# Antibody Fv design against nuclear transport factor 2

Target, nuclear transport factor 2 from Rhizoctonia solani: MASPTPAQITDQLATFYYASLSGDRSQLANIYKDGSTLSWEGAQFQGPPAILEKIKAFPEGVQFKVTTKDFQICGDKMLVLVTGQLITDPNAQPLHFSQSFVLAGDGVGGFYVANDIFRLNYG

Starting Fv, with heavy (HC) and light (LC) chains each numbered sequentially: VH: EVQLVESGGNLVQPGGSLRLSCEVSGFKAGIYLMSWVRQAPGQGLEWLSIIWTDGDTDYAESVKDRFTISRPDSKNTLYLQMNSLRAEDTGTYFCARSFVLRRPRNDVWGQGTTVTVSS VL: DIQMTQSPSSLSASVGDRVTITCQASQDVGKRLNWYQQKPGKAPKLLIYGASNRATGVSSKFSGSGSGTHFTLTISSLQPEDIATYYCQQIYTSPPSFGGGTKVEIK

All structures and effects on binding are computed rather than measured, and may be mistaken.

## Trial 1: HC Y32I/L33G/W52F and LC I91V

In the starting design, HC Y32 rests against target F16 and hydrogen-bonds to Q27, while HC W52 covers target M1 and P4. HC L33 and LC I91 make marginal contact. The combination is predicted to destabilize the complex greatly. No reliable pose emerges; shrinking four side chains together may remove too much support.

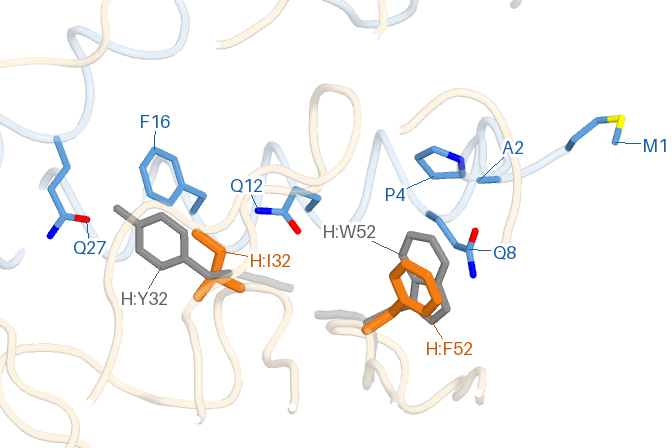
HC W52F/Y32I near target M1, P4, F16 and Q27, with old side chains gray, new ones orange and target residues blue. The close-ups each come from a single predicted structure, whose polar contacts are dashed; the discussion ignores those that don't recur across predictions.

## Trial 2: HC T53S and LC N53L

HC T53 hydrogen-bonds to target D11 and lies against Q12 and T15; LC N53 grazes target V108. The variant is far inferior by the score. LC L53 gains contact with V108, but HC S53 loses its hold on the target helix. Threonine's methyl group may both fill space and orient the hydroxyl.

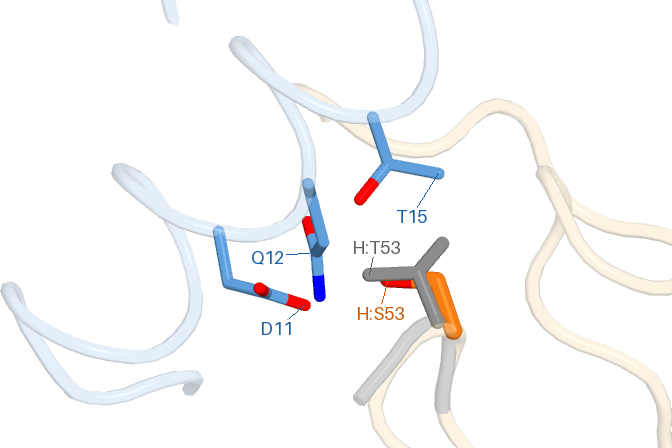
HC T53S beside target D11, Q12 and T15.

## Trial 3: HC I31N/D58N

HC I31 sits against target T15, F16 and A19, and HC D58 hydrogen-bonds to the backbone of target M1. A large destabilization is predicted. Both asparagines make only faint contact, and HC Y32 loses its bond to target Q27. A polar amide probably suits the largely nonpolar patch around F16 poorly, though either change could be responsible.

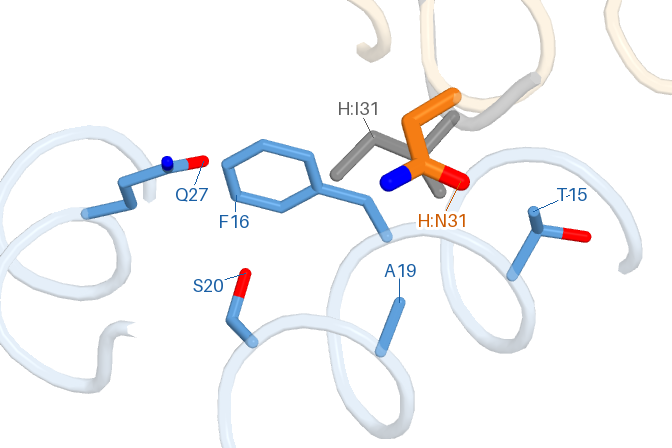
HC I31N beside target T15, F16 and A19.

## Trial 4: HC F27Y/T53P

HC F27 brushes target Q27, while HC T53 holds target D11, Q12 and T15. This pair scores far below the baseline, and its placement is uncertain. Proline has no hydroxyl to offer D11 and may distort CDR-H2.

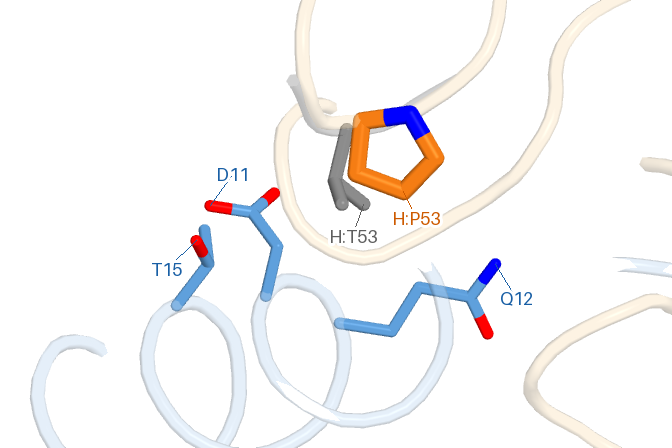
HC T53P, superimposed on the baseline's pose, with target D11, Q12 and T15.

## Trial 5: HC F99W and LC G50R

HC F99 contacts target F16, N30 and I31; LC G50 lies at the edge of target V108. The changes are predicted to destabilize the complex severely. The model finds no dependable pose, and crowding by either larger side chain is a plausible cause.

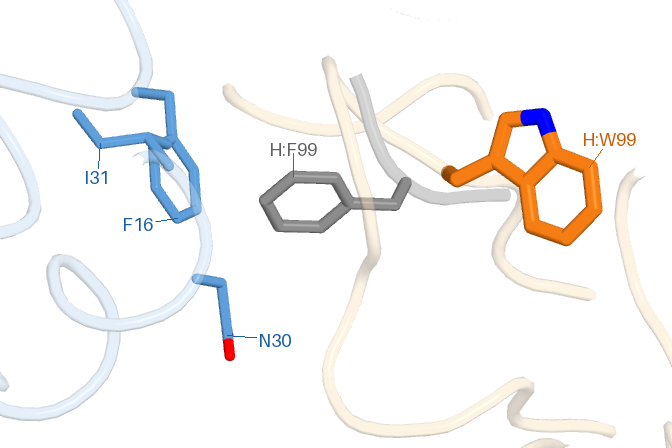
HC F99W beside target F16, N30 and I31.

## Trial 6: HC G30S/F99E/V100P/R102S

HC F99 meets target F16, N30 and I31, and HC V100 meets target Q12 and F16. HC G30 and HC R102 touch the target only lightly. The score is essentially unchanged, so the starting design remains the baseline. HC E99 hydrogen-bonds to target N30, and HC P100 preserves the valine's contacts. New contacts from HC R103 to target A2 and G109 may help offset the lost aromatic ring.

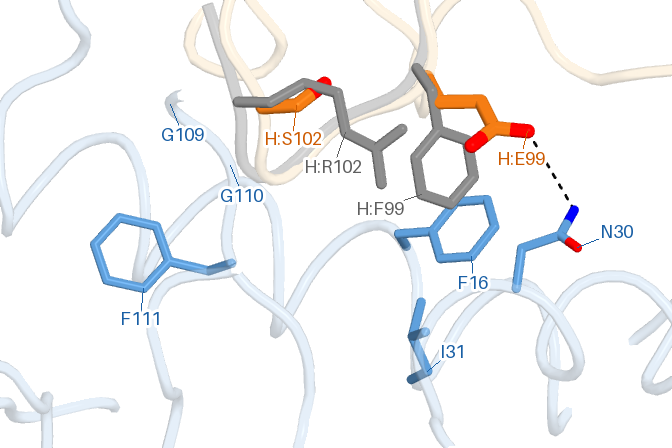
HC R102S/F99E with target F16, N30, I31 and G109 to F111.

## Trial 7: LC R32Y

LC R32, in CDR-L1, only skims target G109. This single change is predicted to stabilize the complex and becomes the baseline. The tyrosine lies against target V108 and G109, while HC R103 gains a backbone hydrogen bond to G109 and HC L101 reaches target I9. A flat ring probably fits this valine and glycine loop better than a flexible, charged chain.

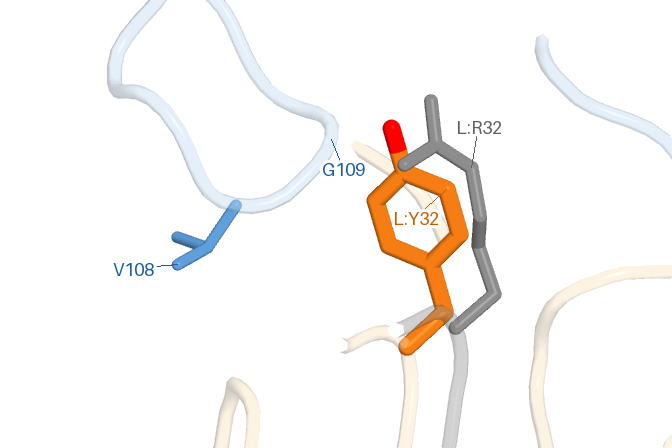
LC R32Y beside target V108 and G109.

## Trial 8: HC P104G and LC S94D

Both old residues contact target M1, and LC S94 also hydrogen-bonds to its backbone. The variant is superior by the score and is carried forward. LC D94 spans target M1 and A2, bonding to the A2 backbone, while HC G104 makes no lasting contact. HC L33 and HC T53 engage target Q12 more closely. A carboxylate suits exposed backbone amides, and glycine may let CDR-H3 relax, but their contributions cannot be separated.

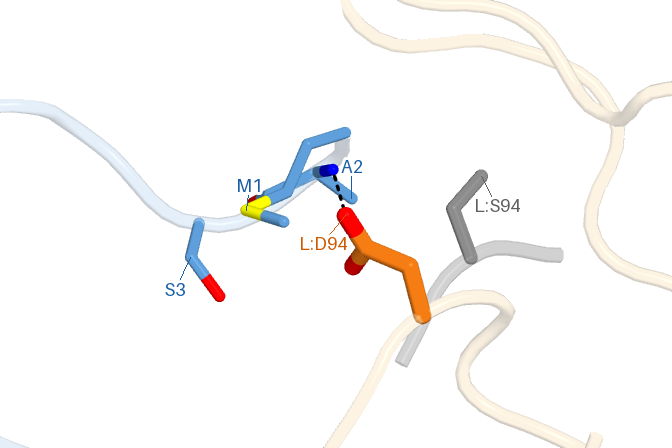
LC S94D beside target M1, A2 and S3.

## Trial 9: HC T53Q/D56M and LC Y49I/D94L

HC T53, HC D56 and LC D94 hydrogen-bond to target D11, Q8 and A2, respectively, and LC Y49 contacts target V108. The prediction is a large destabilization. All three bonds disappear, although HC Q53 keeps its hold on target Q12 and T15, and LC I49 still reaches V108. Lost polar pairing is the likely cost.

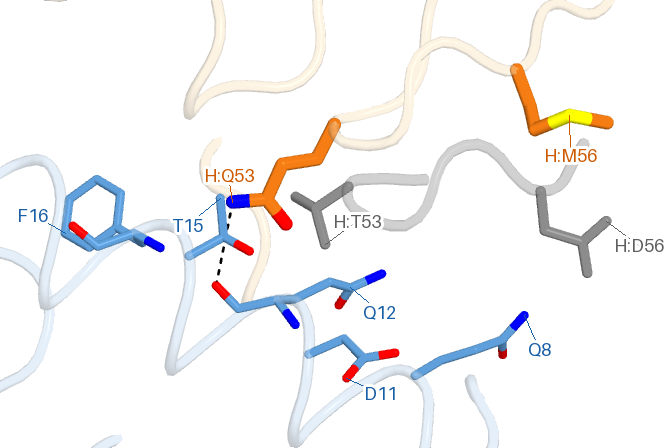
HC T53Q/D56M near target Q8, D11, Q12 and T15.

## Trial 10: HC I31A/N106L

HC I31 covers target T15, F16 and A19, whereas HC N106 has no consistent target contact. The result is inferior by the score. HC A31 hardly reaches T15 and F16, and HC L106 stays off the interface. Together with trial 3, this suggests that HC position 31 needs nonpolar bulk.

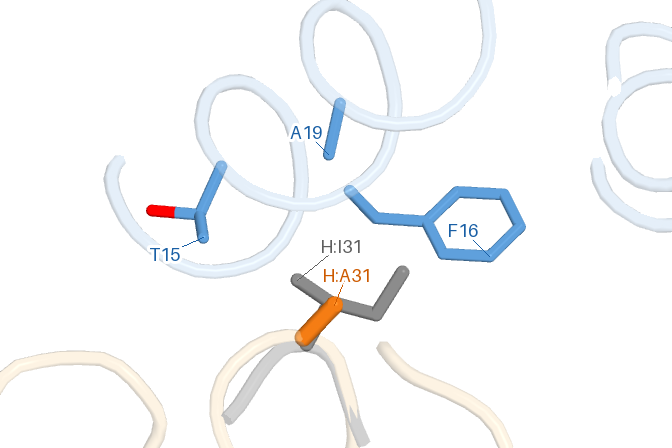
HC I31A beside target T15, F16 and A19.

## Trial 11: HC D58L/R105Q

HC D58 bonds to the target M1 backbone, and HC R105 forms a salt bridge with target D106. The pair is predicted to destabilize the complex. Both interactions vanish, leaving only glancing contacts. Neutral replacements apparently cannot match these charged residues, although either loss could dominate.

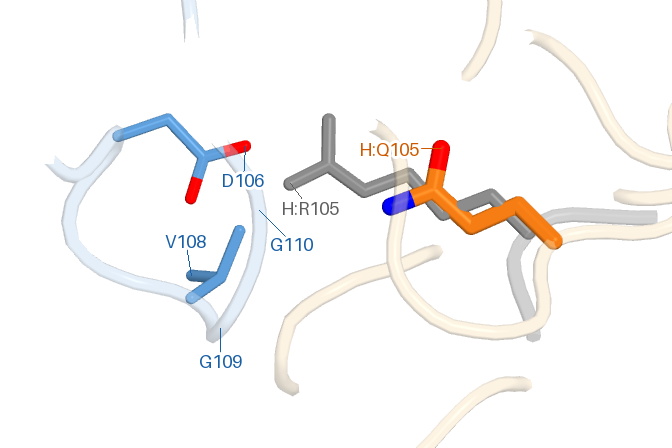
HC R105Q near target D106, V108, G109 and G110.

## Trial 12: LC P95E

LC P95, in CDR-L3, has no persistent target contact. The variant scores level with the baseline and is not kept. The glutamate just reaches target M1, while LC D94 loses its bond to target A2, suggesting that this bond is dispensable.

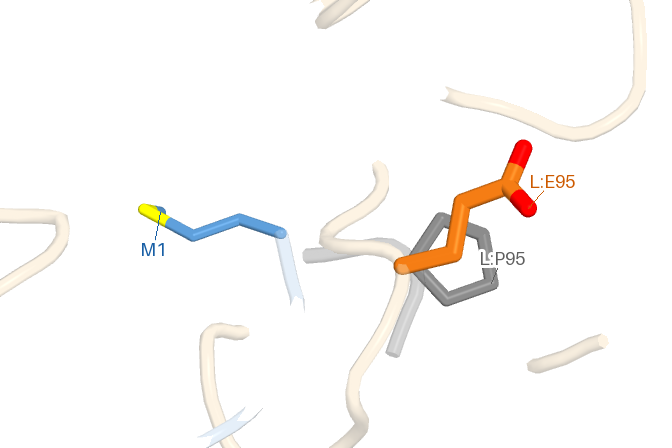
LC P95E near target M1.

## Trial 13: LC I91Y

LC I91 makes slight contact with target V108. Predicted stability is about the same, and the baseline stands. The tyrosine hydrogen-bonds to the V108 backbone, and HC R103 gains contacts with target S3 and P4. Why these additions bring no benefit is unclear.

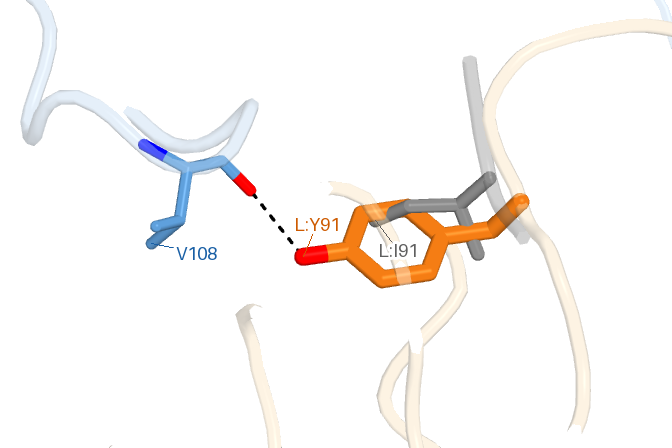
LC I91Y beside target V108.

## Trial 14: HC D54S

HC D54 lies against target D11 and bonds to it through its own backbone. The score shows no appreciable change, and serine is not adopted. The hydrogen bond survives, which probably explains the tolerance: it needs no particular side chain.

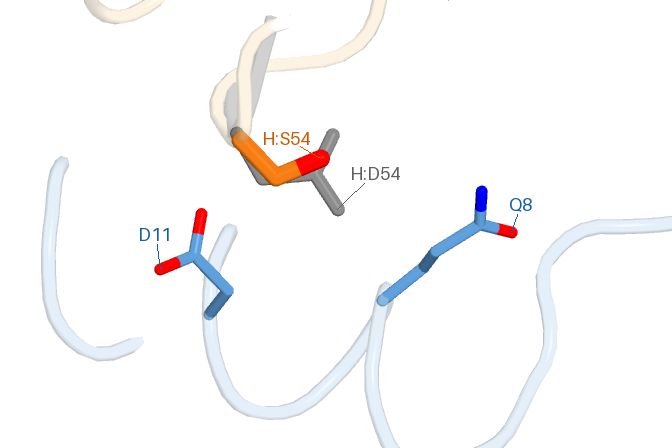
HC D54S near target Q8 and D11.

## Trial 15: HC R102N and LC P96S

HC R102 now hydrogen-bonds to the target N30 backbone, and LC P96 grazes target A2. The predicted effect is neutral, leaving the baseline in place. HC N102 gives up that bond, while LC S96 settles against target M1. As in trial 6, the arginine appears replaceable.

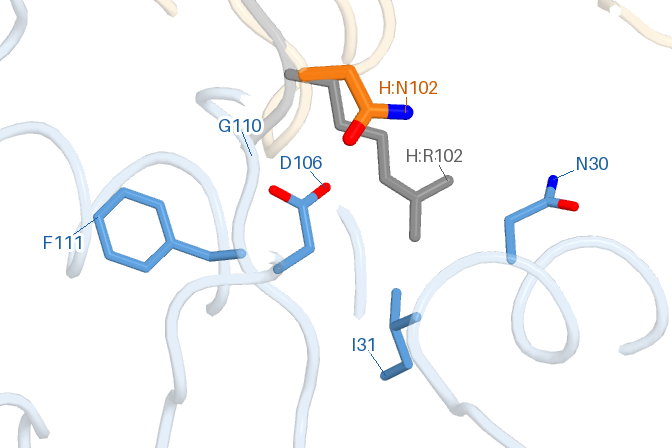
HC R102N near target N30, D106, G110 and F111.

## Trial 16: HC W52Y/R103F/N106L and LC I91Y

HC W52 contacts target A2, S3, P4 and Q8. HC R103 lies along target A2 and S3, bonding to the A2 backbone. HC N106 is off the interface, and LC I91 brushes target V108. The combination is predicted to stabilize the complex and becomes the baseline.

HC F103 nestles against target P4, I9 and F111. HC Y52 bonds to the target M1 backbone and keeps contact with Q8, while LC Y91 both leans on and bonds to V108. HC L106 remains uninvolved. Filling the hydrophobic patch with phenylalanine is a plausible source of the gain, but only LC I91Y was tested alone, and it was neutral.

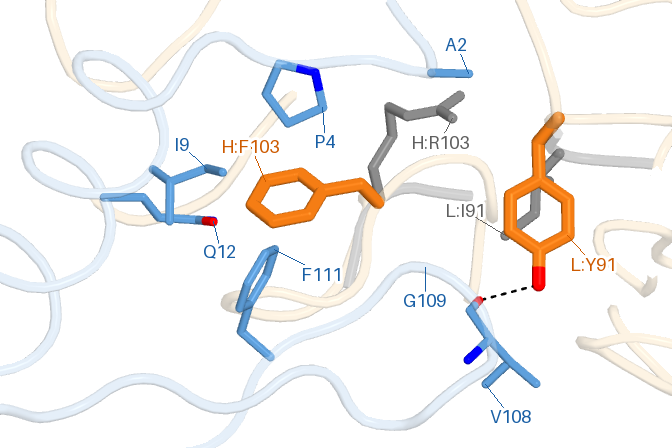
HC R103F and LC I91Y with target P4, I9, V108, G109 and F111.

## Final design and target preferences

The best design carries HC W52Y/R103F/P104G/N106L and LC R32Y/I91Y/S94D. It is far superior to the start by the score, and its interface is predicted with confidence.

Final sequence: VH: EVQLVESGGNLVQPGGSLRLSCEVSGFKAGIYLMSWVRQAPGQGLEWLSIIYTDGDTDYAESVKDRFTISRPDSKNTLYLQMNSLRAEDTGTYFCARSFVLRFGRLDVWGQGTTVTVSS VL: DIQMTQSPSSLSASVGDRVTITCQASQDVGKYLNWYQQKPGKAPKLLIYGASNRATGVSSKFSGSGSGTHFTLTISSLQPEDIATYYCQQYYTDPPSFGGGTKVEIK

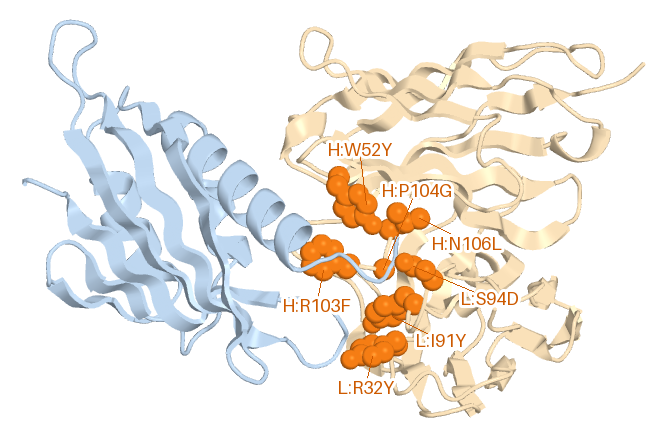
The final complex, with the target pale blue, the binder pale orange and changed side chains as orange spheres.

Along the target's first helix, the predictions favor a bulky nonpolar residue at HC 31 against T15 and F16, and threonine at HC 53 against D11 and Q12. In CDR-H3, they favor hydrophobic side chains: HC L101, never varied, meets target L13 and F111, and HC F103 covers target P4, I9 and F111.

The target's V108 and G109 loop suits an aromatic ring, with LC Y32 the only gain traced to a single change. Polar contacts complete the modelled interface: HC Y52, HC D58 and LC D94 bond to the target's N-terminal backbone, HC D56 to target Q8, and HC R105 to target D106. HC 54, HC 102 and LC 95 tolerate the replacements tried.

The predictions argue against small or polar residues at HC 31, replacing HC T53, exchanging several charged contacts for neutral ones, and enlarging HC 99 and LC 50 together. Each of these cautions rests on combined changes, so the cost of any one substitution remains uncertain.